# Exploring a minibinder's interface with thioredoxin

The target is thioredoxin from Cyanobacteriota.

Target sequence: MVLSLNERSFKQEVLEATTPVLVNFWAPWCGICLLINPVLKGFEAEWGETVKIVGINADQTLKLASTYRIATLPTLILFDGGSIIHRIEGFQGRDDLTRELRSLLLTTQKSHSYSQLQPAINS

Starting binder sequence: DEREAERNLAIANRWMFEFRRRRRGSERARRRLRSARRALRRSLREVRDPELREVLEFSLRRIDELL

Predicted complex (target, then binder):
């Protein structure tokens, strides 16, 4: 699994990050969380310069799990600029997860690039 | 087969999460875990993918620890 965080490091590594952060909530008893690890490692290898991927053990971070209303595992939350952009809750299969993540990351990358280079000159 | 096994794992995971977070030992919660266990056992008999089989066995062990 990628970088694992606790409550104190969450603020620094997720909320104050200058890049989008995909947060994976998992637990040691969660078999599906193990099944998706290769999918997440593949995305980290492909997208790690654009999106940071971190893991949070929901059993050891009950305040974070409560704050973000984690109701099932795995739950993946994309943060950008300290705000939640999207949530992927539950599991519909590895292929579905792969497609959803790729679509989400491509959209986030495109939007982020435009915001940096072209401030809302048309609005 | 493999798609159904992933679905059965998702259902089992949901009920394990609810069991651990809300209350343990309720009869309804135990029935749901037993039903999930049966479904995972069926999937283990049908699935050939080694990675998926390992996760099925792992999940079965986790359910047995709760029951």

All structures and binding effects here are computed predictions that only experiments could confirm.

## The edges near target Arg94 and Trp29

Step 1. The mutation D49E lengthens Asp49, a binder loop residue that forms a salt bridge with target Arg94. Is this variant worth synthesizing for tighter binding?

Result: Yes, likely so, as predicted binding improves. Glu49 makes the same salt bridge, so the contacts alone do not explain the gain. This variant becomes the template, the best design so far, on which new mutations are made.

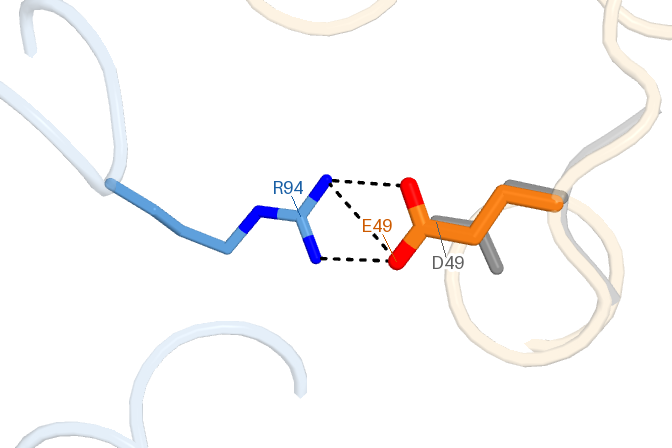
D49E beside target Arg94, with the old side chain in gray, the new one in orange and the target in blue. Dashes in these pictures mark polar contacts in a single prediction; some don't hold up in repeat predictions, and the text doesn't count them.

Step 2. R3F and E6D alter binder helix 1. Arg3 has no lasting target contact, while Glu6 lies against target Leu35, Phe91 and Arg94, holding the last by a salt bridge and a backbone hydrogen bond. Would you keep this variant or drop it?

Result: Drop it; predicted binding suffers. Phe3 only grazes target Gln92. Asp6 touches target Phe91 and Gly93 but loses both bonds to Arg94, and binder Leu52 parts from target Leu35. These losses may explain the decline, though neither mutation can be blamed alone.

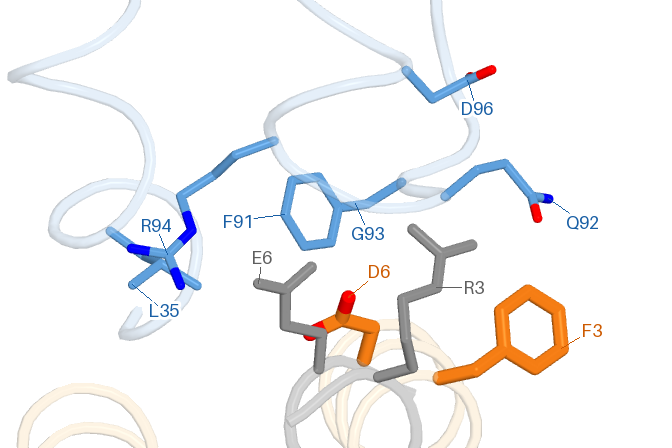
E6D and R3F with target Leu35, Phe91, Gln92, Gly93 and Arg94.

Step 3. E27S replaces a binder helix 2 glutamate with no steady partner on the target, and R62K replaces a helix 3 arginine resting on target Trp29. Is there any binding benefit?

Result: No benefit and no harm are predicted, so the template stays. Ser27 also lacks a partner, and Lys62 still meets the tryptophan, probably because lysine offers a similar long, flexible stem.

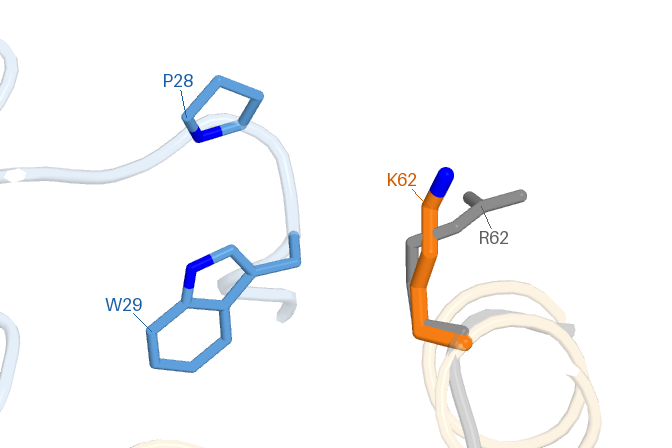
R62K next to target Pro28 and Trp29.

## The hydrophobic patch from target Gly31 to Leu35

Step 4. E54R and V55I fall in binder helix 3, where Glu54 makes no regular target contact and Val55 sits against target Gly31 and Leu35. Is the pair worth making if tighter binding is the goal?

Result: Yes, it is predicted to bind better, and both mutations join the template. Ile55 keeps the valine's contacts and adds target Leu34, while Arg54 remains unengaged. Fuller coverage of this hydrophobic patch is a plausible cause, but the charge reversal at position 54 could also contribute.

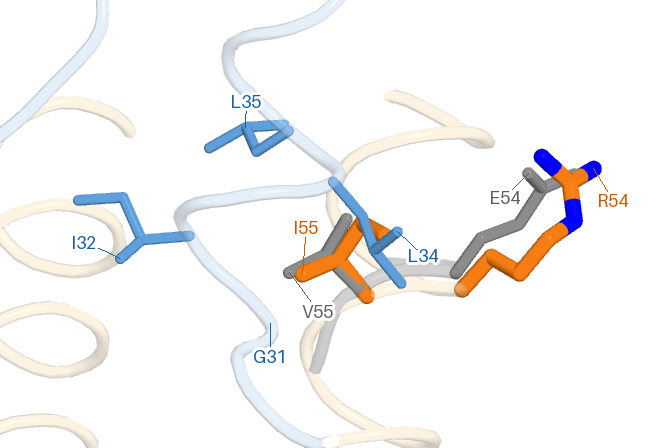
V55I and E54R with target Gly31, Ile32, Leu34 and Leu35.

Step 5. A10V and N13A lie a turn apart in binder helix 1. Ala10 brushes target Ile32 and Phe91; Asn13 contacts target Cys30 and Ile32 and hydrogen-bonds to the backbone of Leu73. Should this variant be kept or dropped?

Result: Keep it; modelled binding improves, and both mutations enter the template. Val10 settles against target Ile32, while Ala13 gives up the hydrogen bond and makes only light contacts. Nearby, binder Arg14 gains target Thr72, binder Phe17 reaches target Ala58, and binder Arg20 forms a salt bridge with target Asp59. More bulk at position 10 and less at 13 may together seat the helix better.

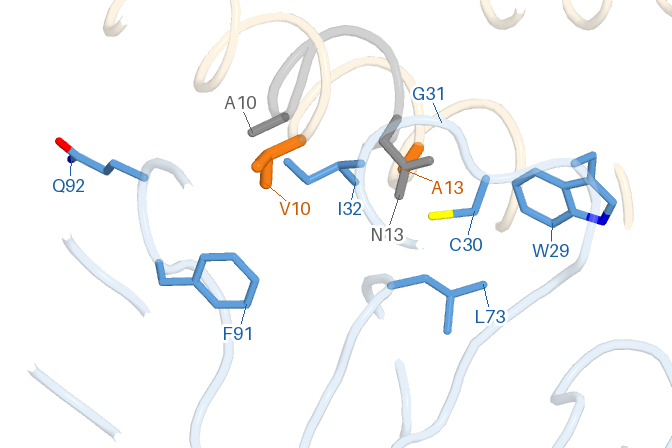
N13A and A10V among target Trp29, Cys30, Ile32, Leu73 and Phe91.

## Along binder helix 1 and its surroundings

Step 6. R3L replaces binder Arg3, which skims target Gln92, and E49D shortens the loop glutamate paired with target Arg94. Does binding gain anything?

Result: No gain or loss is predicted, and the template retains Arg3 and Glu49. Leu3 stays marginal, Asp49 lacks the salt bridge, and binder Val10 picks up target Phe91. The loop's bridge seems dispensable here, though the contacts do not settle why undoing step 1 costs nothing.

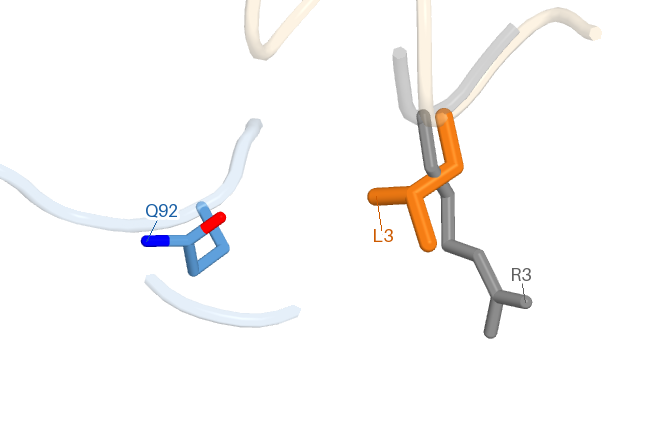
R3L near target Gln92.

Step 7. L9Y and F17L change two hydrophobic residues of binder helix 1. Leu9 leans on target Ile32, and Phe17 nestles among target Trp29, Ala58, Ile70, Ala71 and Leu73. Does this variant merit synthesis as a tighter binder?

Result: No, it is predicted to bind far worse and is discarded. No reliable bound arrangement emerges, so its contacts cannot be read. Tyrosine may be too bulky at position 9, leucine may fail to fill the space of the Phe17 ring, or both.

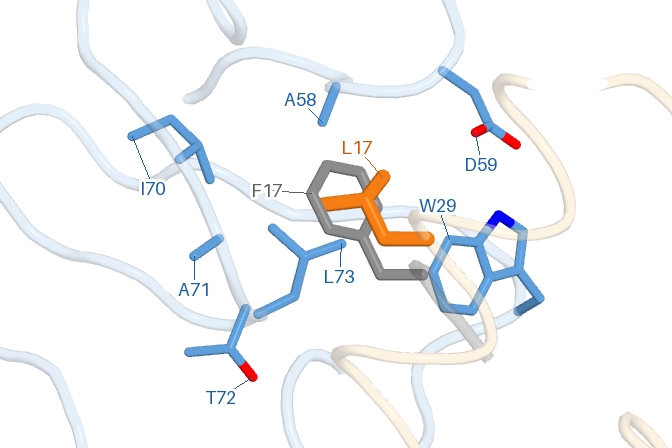
F17L with target Trp29, Ala58, Ile70, Ala71 and Leu73.

Step 8. R20W replaces binder Arg20, which lies on target Trp29 and pairs with Asp59. S59Q enlarges the binder's own Ser59, in faint contact with target Gly31. Would you keep the pair or drop it?

Result: Either way; predicted binding hardly shifts, and the template stands. Trp20 touches and hydrogen-bonds to target Asp59, and binder Gln59 bonds to the backbone of target Trp29 and Gly31. These gains may only offset the losses: position 20's salt bridge and Trp29 contact, and binder Phe17's contact with target Ala58.

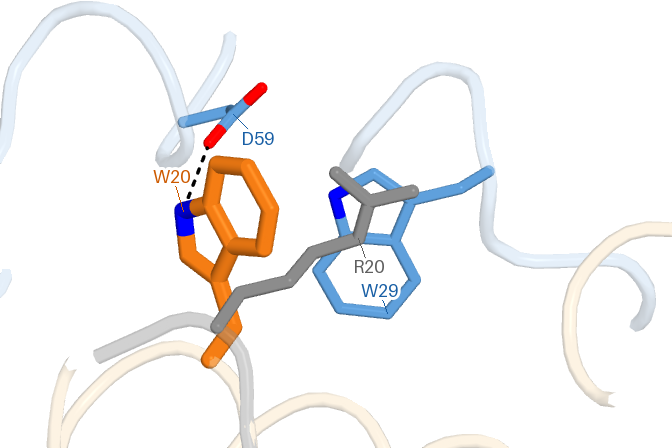
R20W beside target Trp29 and Asp59.

Step 9. A13S adds a hydroxyl to binder Ala13, which lightly touches target Trp29, Cys30, Ile32 and Leu73. Any benefit to binding?

Result: Neither benefit nor harm is expected, so Ala13 stays. Ser13 restores the hydrogen bond to the target Leu73 backbone, while binder Phe17 loses target Ala58. The bond seems to bring little net reward, perhaps because a polar group must shed water to make it.

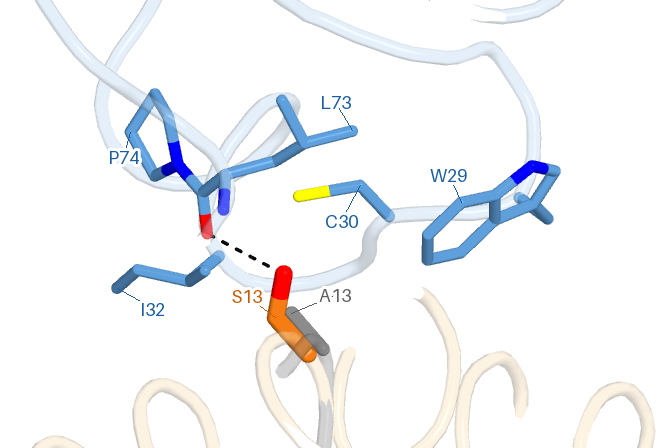
A13S among target Trp29, Cys30, Ile32, Leu73 and Pro74.

Step 10. L9W and R20F put aromatic rings in place of binder Leu9, which contacts target Ile32, and binder Arg20, which engages target Trp29 and Asp59. Is this one worth synthesizing for a tighter hold?

Result: No, computed binding is far worse, and the template is unchanged. The binder cannot be placed on the target with confidence. Since position 20 accepts a ring in step 8, suspicion falls on position 9, where both large aromatics accompany a steep decline. Neither is tested alone, so this remains an inference.

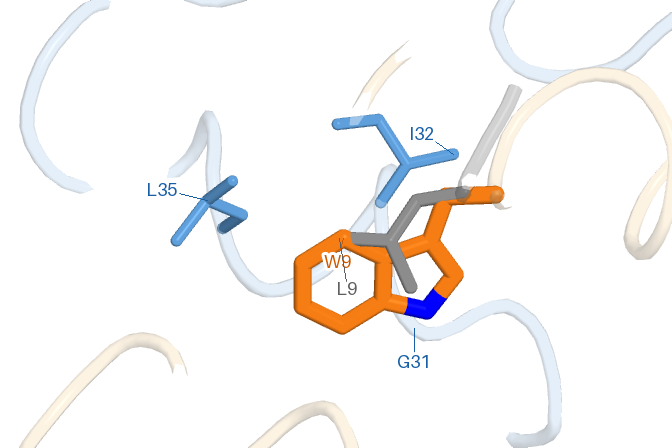
L9W with target Gly31, Ile32 and Leu35.

## Target Gln92 and the face of binder helix 3

Step 11. R7Q removes the charge from binder Arg7, a helix 1 residue lying against target Gln92. Keep it or drop it?

Result: Either would do; modelled binding is about the same, and Arg7 remains. Gln7 preserves the contact and adds a hydrogen bond to Gln92, which may be no better than the bonds both glutamines can make with water.

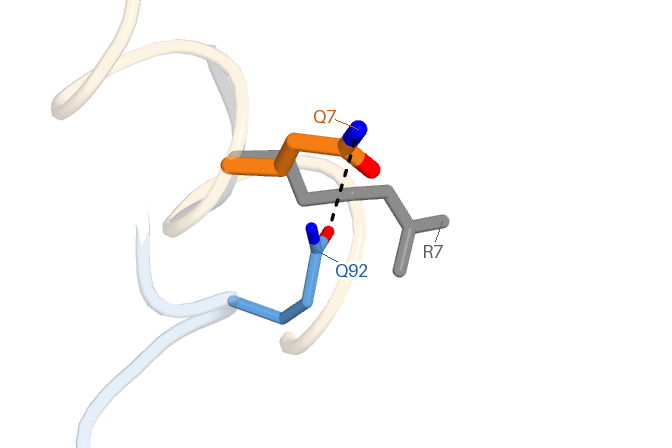
R7Q beside target Gln92.

Step 12. R30K changes binder Arg30, in helix 2 without a stable target contact, and R62K again changes the arginine on target Trp29. Is there a binding advantage?

Result: None is predicted, nor any penalty, and neither mutation is carried forward. Lys30 finds no partner and Lys62 maintains the tryptophan contact. As in step 3, either long, basic side chain appears to serve at position 62.

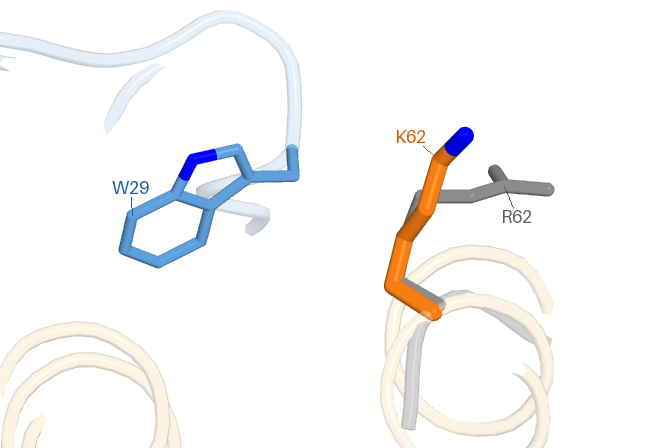
R62K alongside target Trp29.

Step 13. R7K swaps the binder arginine next to target Gln92, and I55L reshapes binder Ile55, which covers target Gly31, Leu34 and Leu35. Would synthesis be worthwhile for stronger binding?

Result: Probably not; predicted binding looks unchanged, and the template holds. Lys7 still meets target Gln92. Leu55 loses target Gly31 but retains both leucines, which suggests that they are the more important partners.

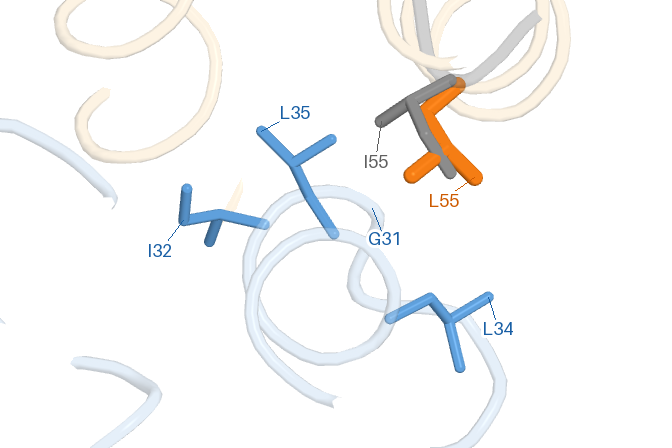
I55L with target Gly31, Ile32, Leu34 and Leu35.

## The charged flanks at target Asp59 and Arg94

Step 14. R20V and R21H replace neighboring arginines in binder helix 1. Arg20 contacts target Trp29 and bridges to Asp59, whereas Arg21 has no consistent partner. Is this a variant to keep or to drop?

Result: It makes little difference to computed binding, so both arginines stay. Val20 still touches target Trp29, and His21 hydrogen-bonds to target Asp59, possibly making up for the salt bridge. Binder Phe17 trades target Ala58 for Thr72.

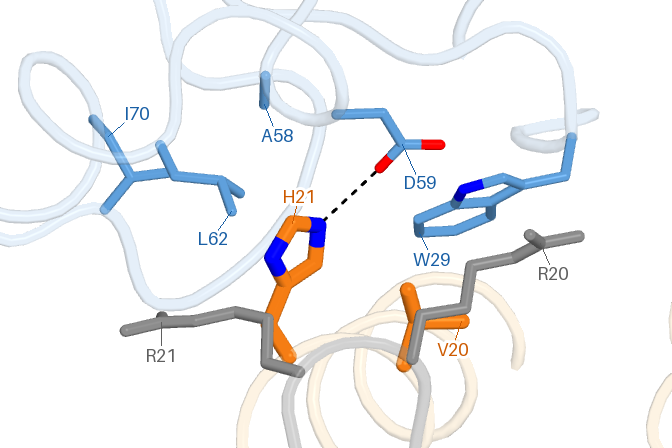
R21H and R20V near target Trp29, Ala58, Asp59 and Ile70.

Step 15. E6D shortens binder Glu6, which touches target Leu35, Gly93 and Arg94 and bonds to that arginine's side chain and backbone. R14L replaces the binder arginine resting on target Thr72. Does the pair help binding?

Result: It is predicted neither to help nor to hurt, and is not adopted. Asp6 loses target Leu35 but, unlike in step 2, keeps both bonds to Arg94, which may be why it is tolerated. Leu14 only brushes target Ala71 and Thr72, and binder Phe17 again exchanges Ala58 for Thr72. Binder Arg20 and Glu49 lose their salt bridges, while Arg3 gains one with target Asp95.

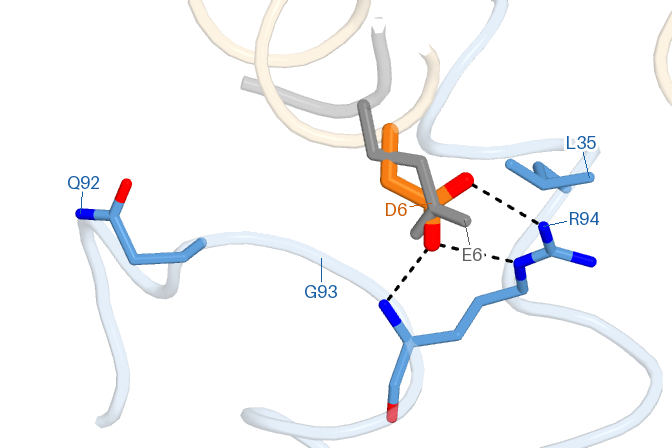
E6D with target Leu35, Gln92, Gly93 and Arg94.

## Side-chain packing on binder helices 3 and 1

Step 16. I55L, now alone, moves the branch point of the binder side chain lying over target Gly31, Leu34 and Leu35. Is it worth making for higher affinity?

Result: Probably not; expected affinity is much the same, and Ile55 stays. Leu55 again contacts both target leucines without Gly31, so either isomer seems able to cover the patch.

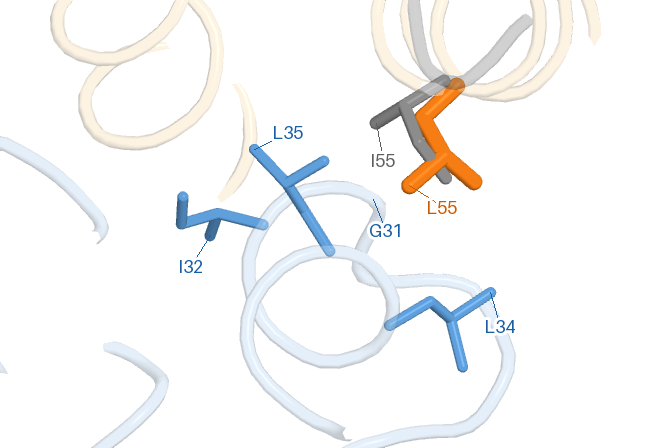
I55L beside target Gly31, Ile32, Leu34 and Leu35.

Step 17. R7L puts a hydrophobic residue where binder Arg7 meets target Gln92. Would you hold on to it or let it go?

Result: Either way; predicted binding stays level, and the template keeps Arg7. Leu7 also rests against Gln92. With arginine, glutamine, lysine and leucine faring alike, this contact appears indifferent to charge and polarity.

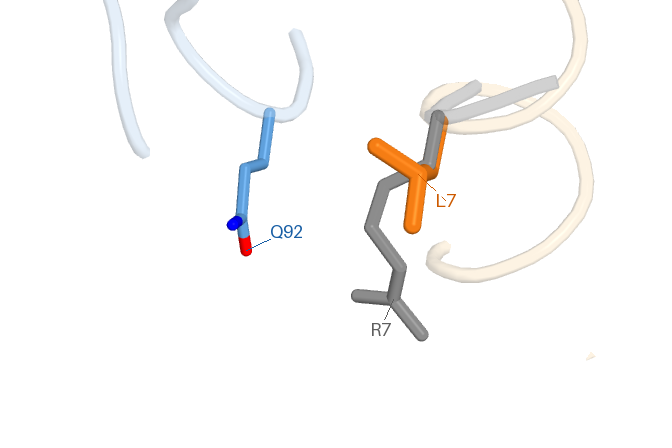
R7L next to target Gln92.

Step 18. F17Y adds a hydroxyl to the binder ring set among target Trp29, Ala58, Ile70, Ala71 and Leu73. R20Y replaces the binder arginine spanning target Trp29 and Asp59. Any binding benefit from the two tyrosines?

Result: No benefit and no harm are predicted, and the template remains. Tyr17 keeps all the ring's partners except Ala58 and hydrogen-bonds to the target Ile70 backbone. Tyr20 stays on target Trp29 without the salt bridge. Preserved packing probably matters more here than the exchange of polar bonds.

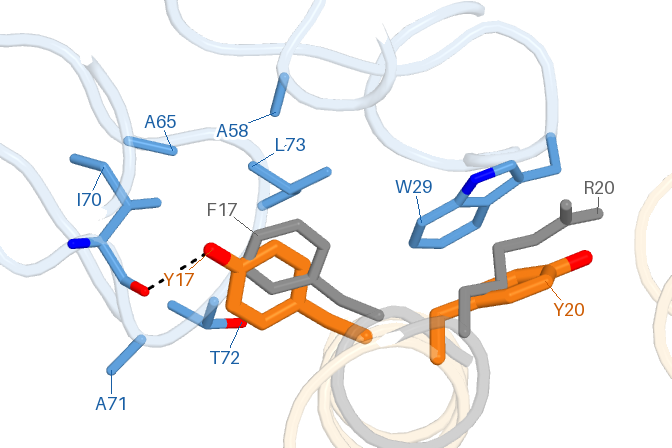
F17Y and R20Y among target Trp29, Ala58, Ile70, Ala71 and Leu73.

## The whole interface

The best design carries A10V, N13A, D49E, E54R and V55I. It is predicted to bind far better than the starting design, with a confidently modelled interface.

Final binder sequence: DEREAERNLVIAARWMFEFRRRRRGSERARRRLRSARRALRRSLREVREPELRRILEFSLRRIDELL

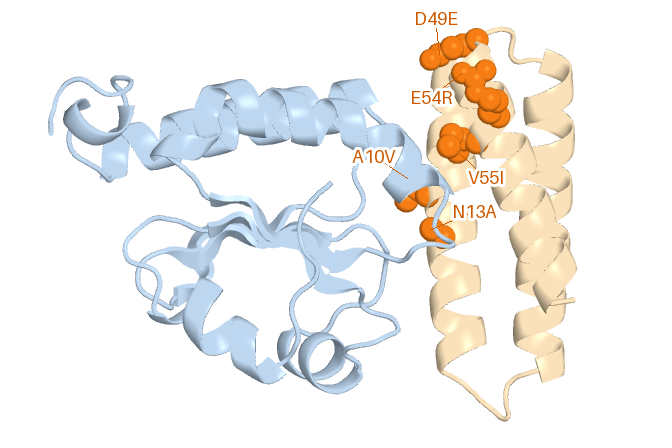
The final complex, with the target in pale blue, the binder in pale orange and side chains that differ from the start as orange spheres.

The predictions favor a binder that lays hydrophobic side chains from two helices over the target's Trp29 to Leu35 stretch. On helix 1, Leu9 and Val10 cover target Ile32, with a small alanine or serine at position 13. Position 17 suits phenylalanine or tyrosine, set between target Trp29 and the loop from Ile70 to Leu73. On helix 3, isoleucine or leucine at position 55 spans target Leu34 and Leu35. Binder Met16, Leu52 and Phe58 complete this surface, though their preferences are untested.

Among polar contacts, the predictions favor an acidic residue at binder position 6 that holds both the side chain and backbone of target Arg94. Glutamate at binder position 49 helps in the starting design but seems less important later. Binder positions 7 and 20 accept varied chemistry, position 62 takes arginine or lysine, and added hydrogen bonds bring no clear predicted gain.

The changes to avoid, each seen only alongside another mutation, are a large aromatic at binder position 9, loss of the ring at position 17, and combinations that break position 6's bonds to target Arg94.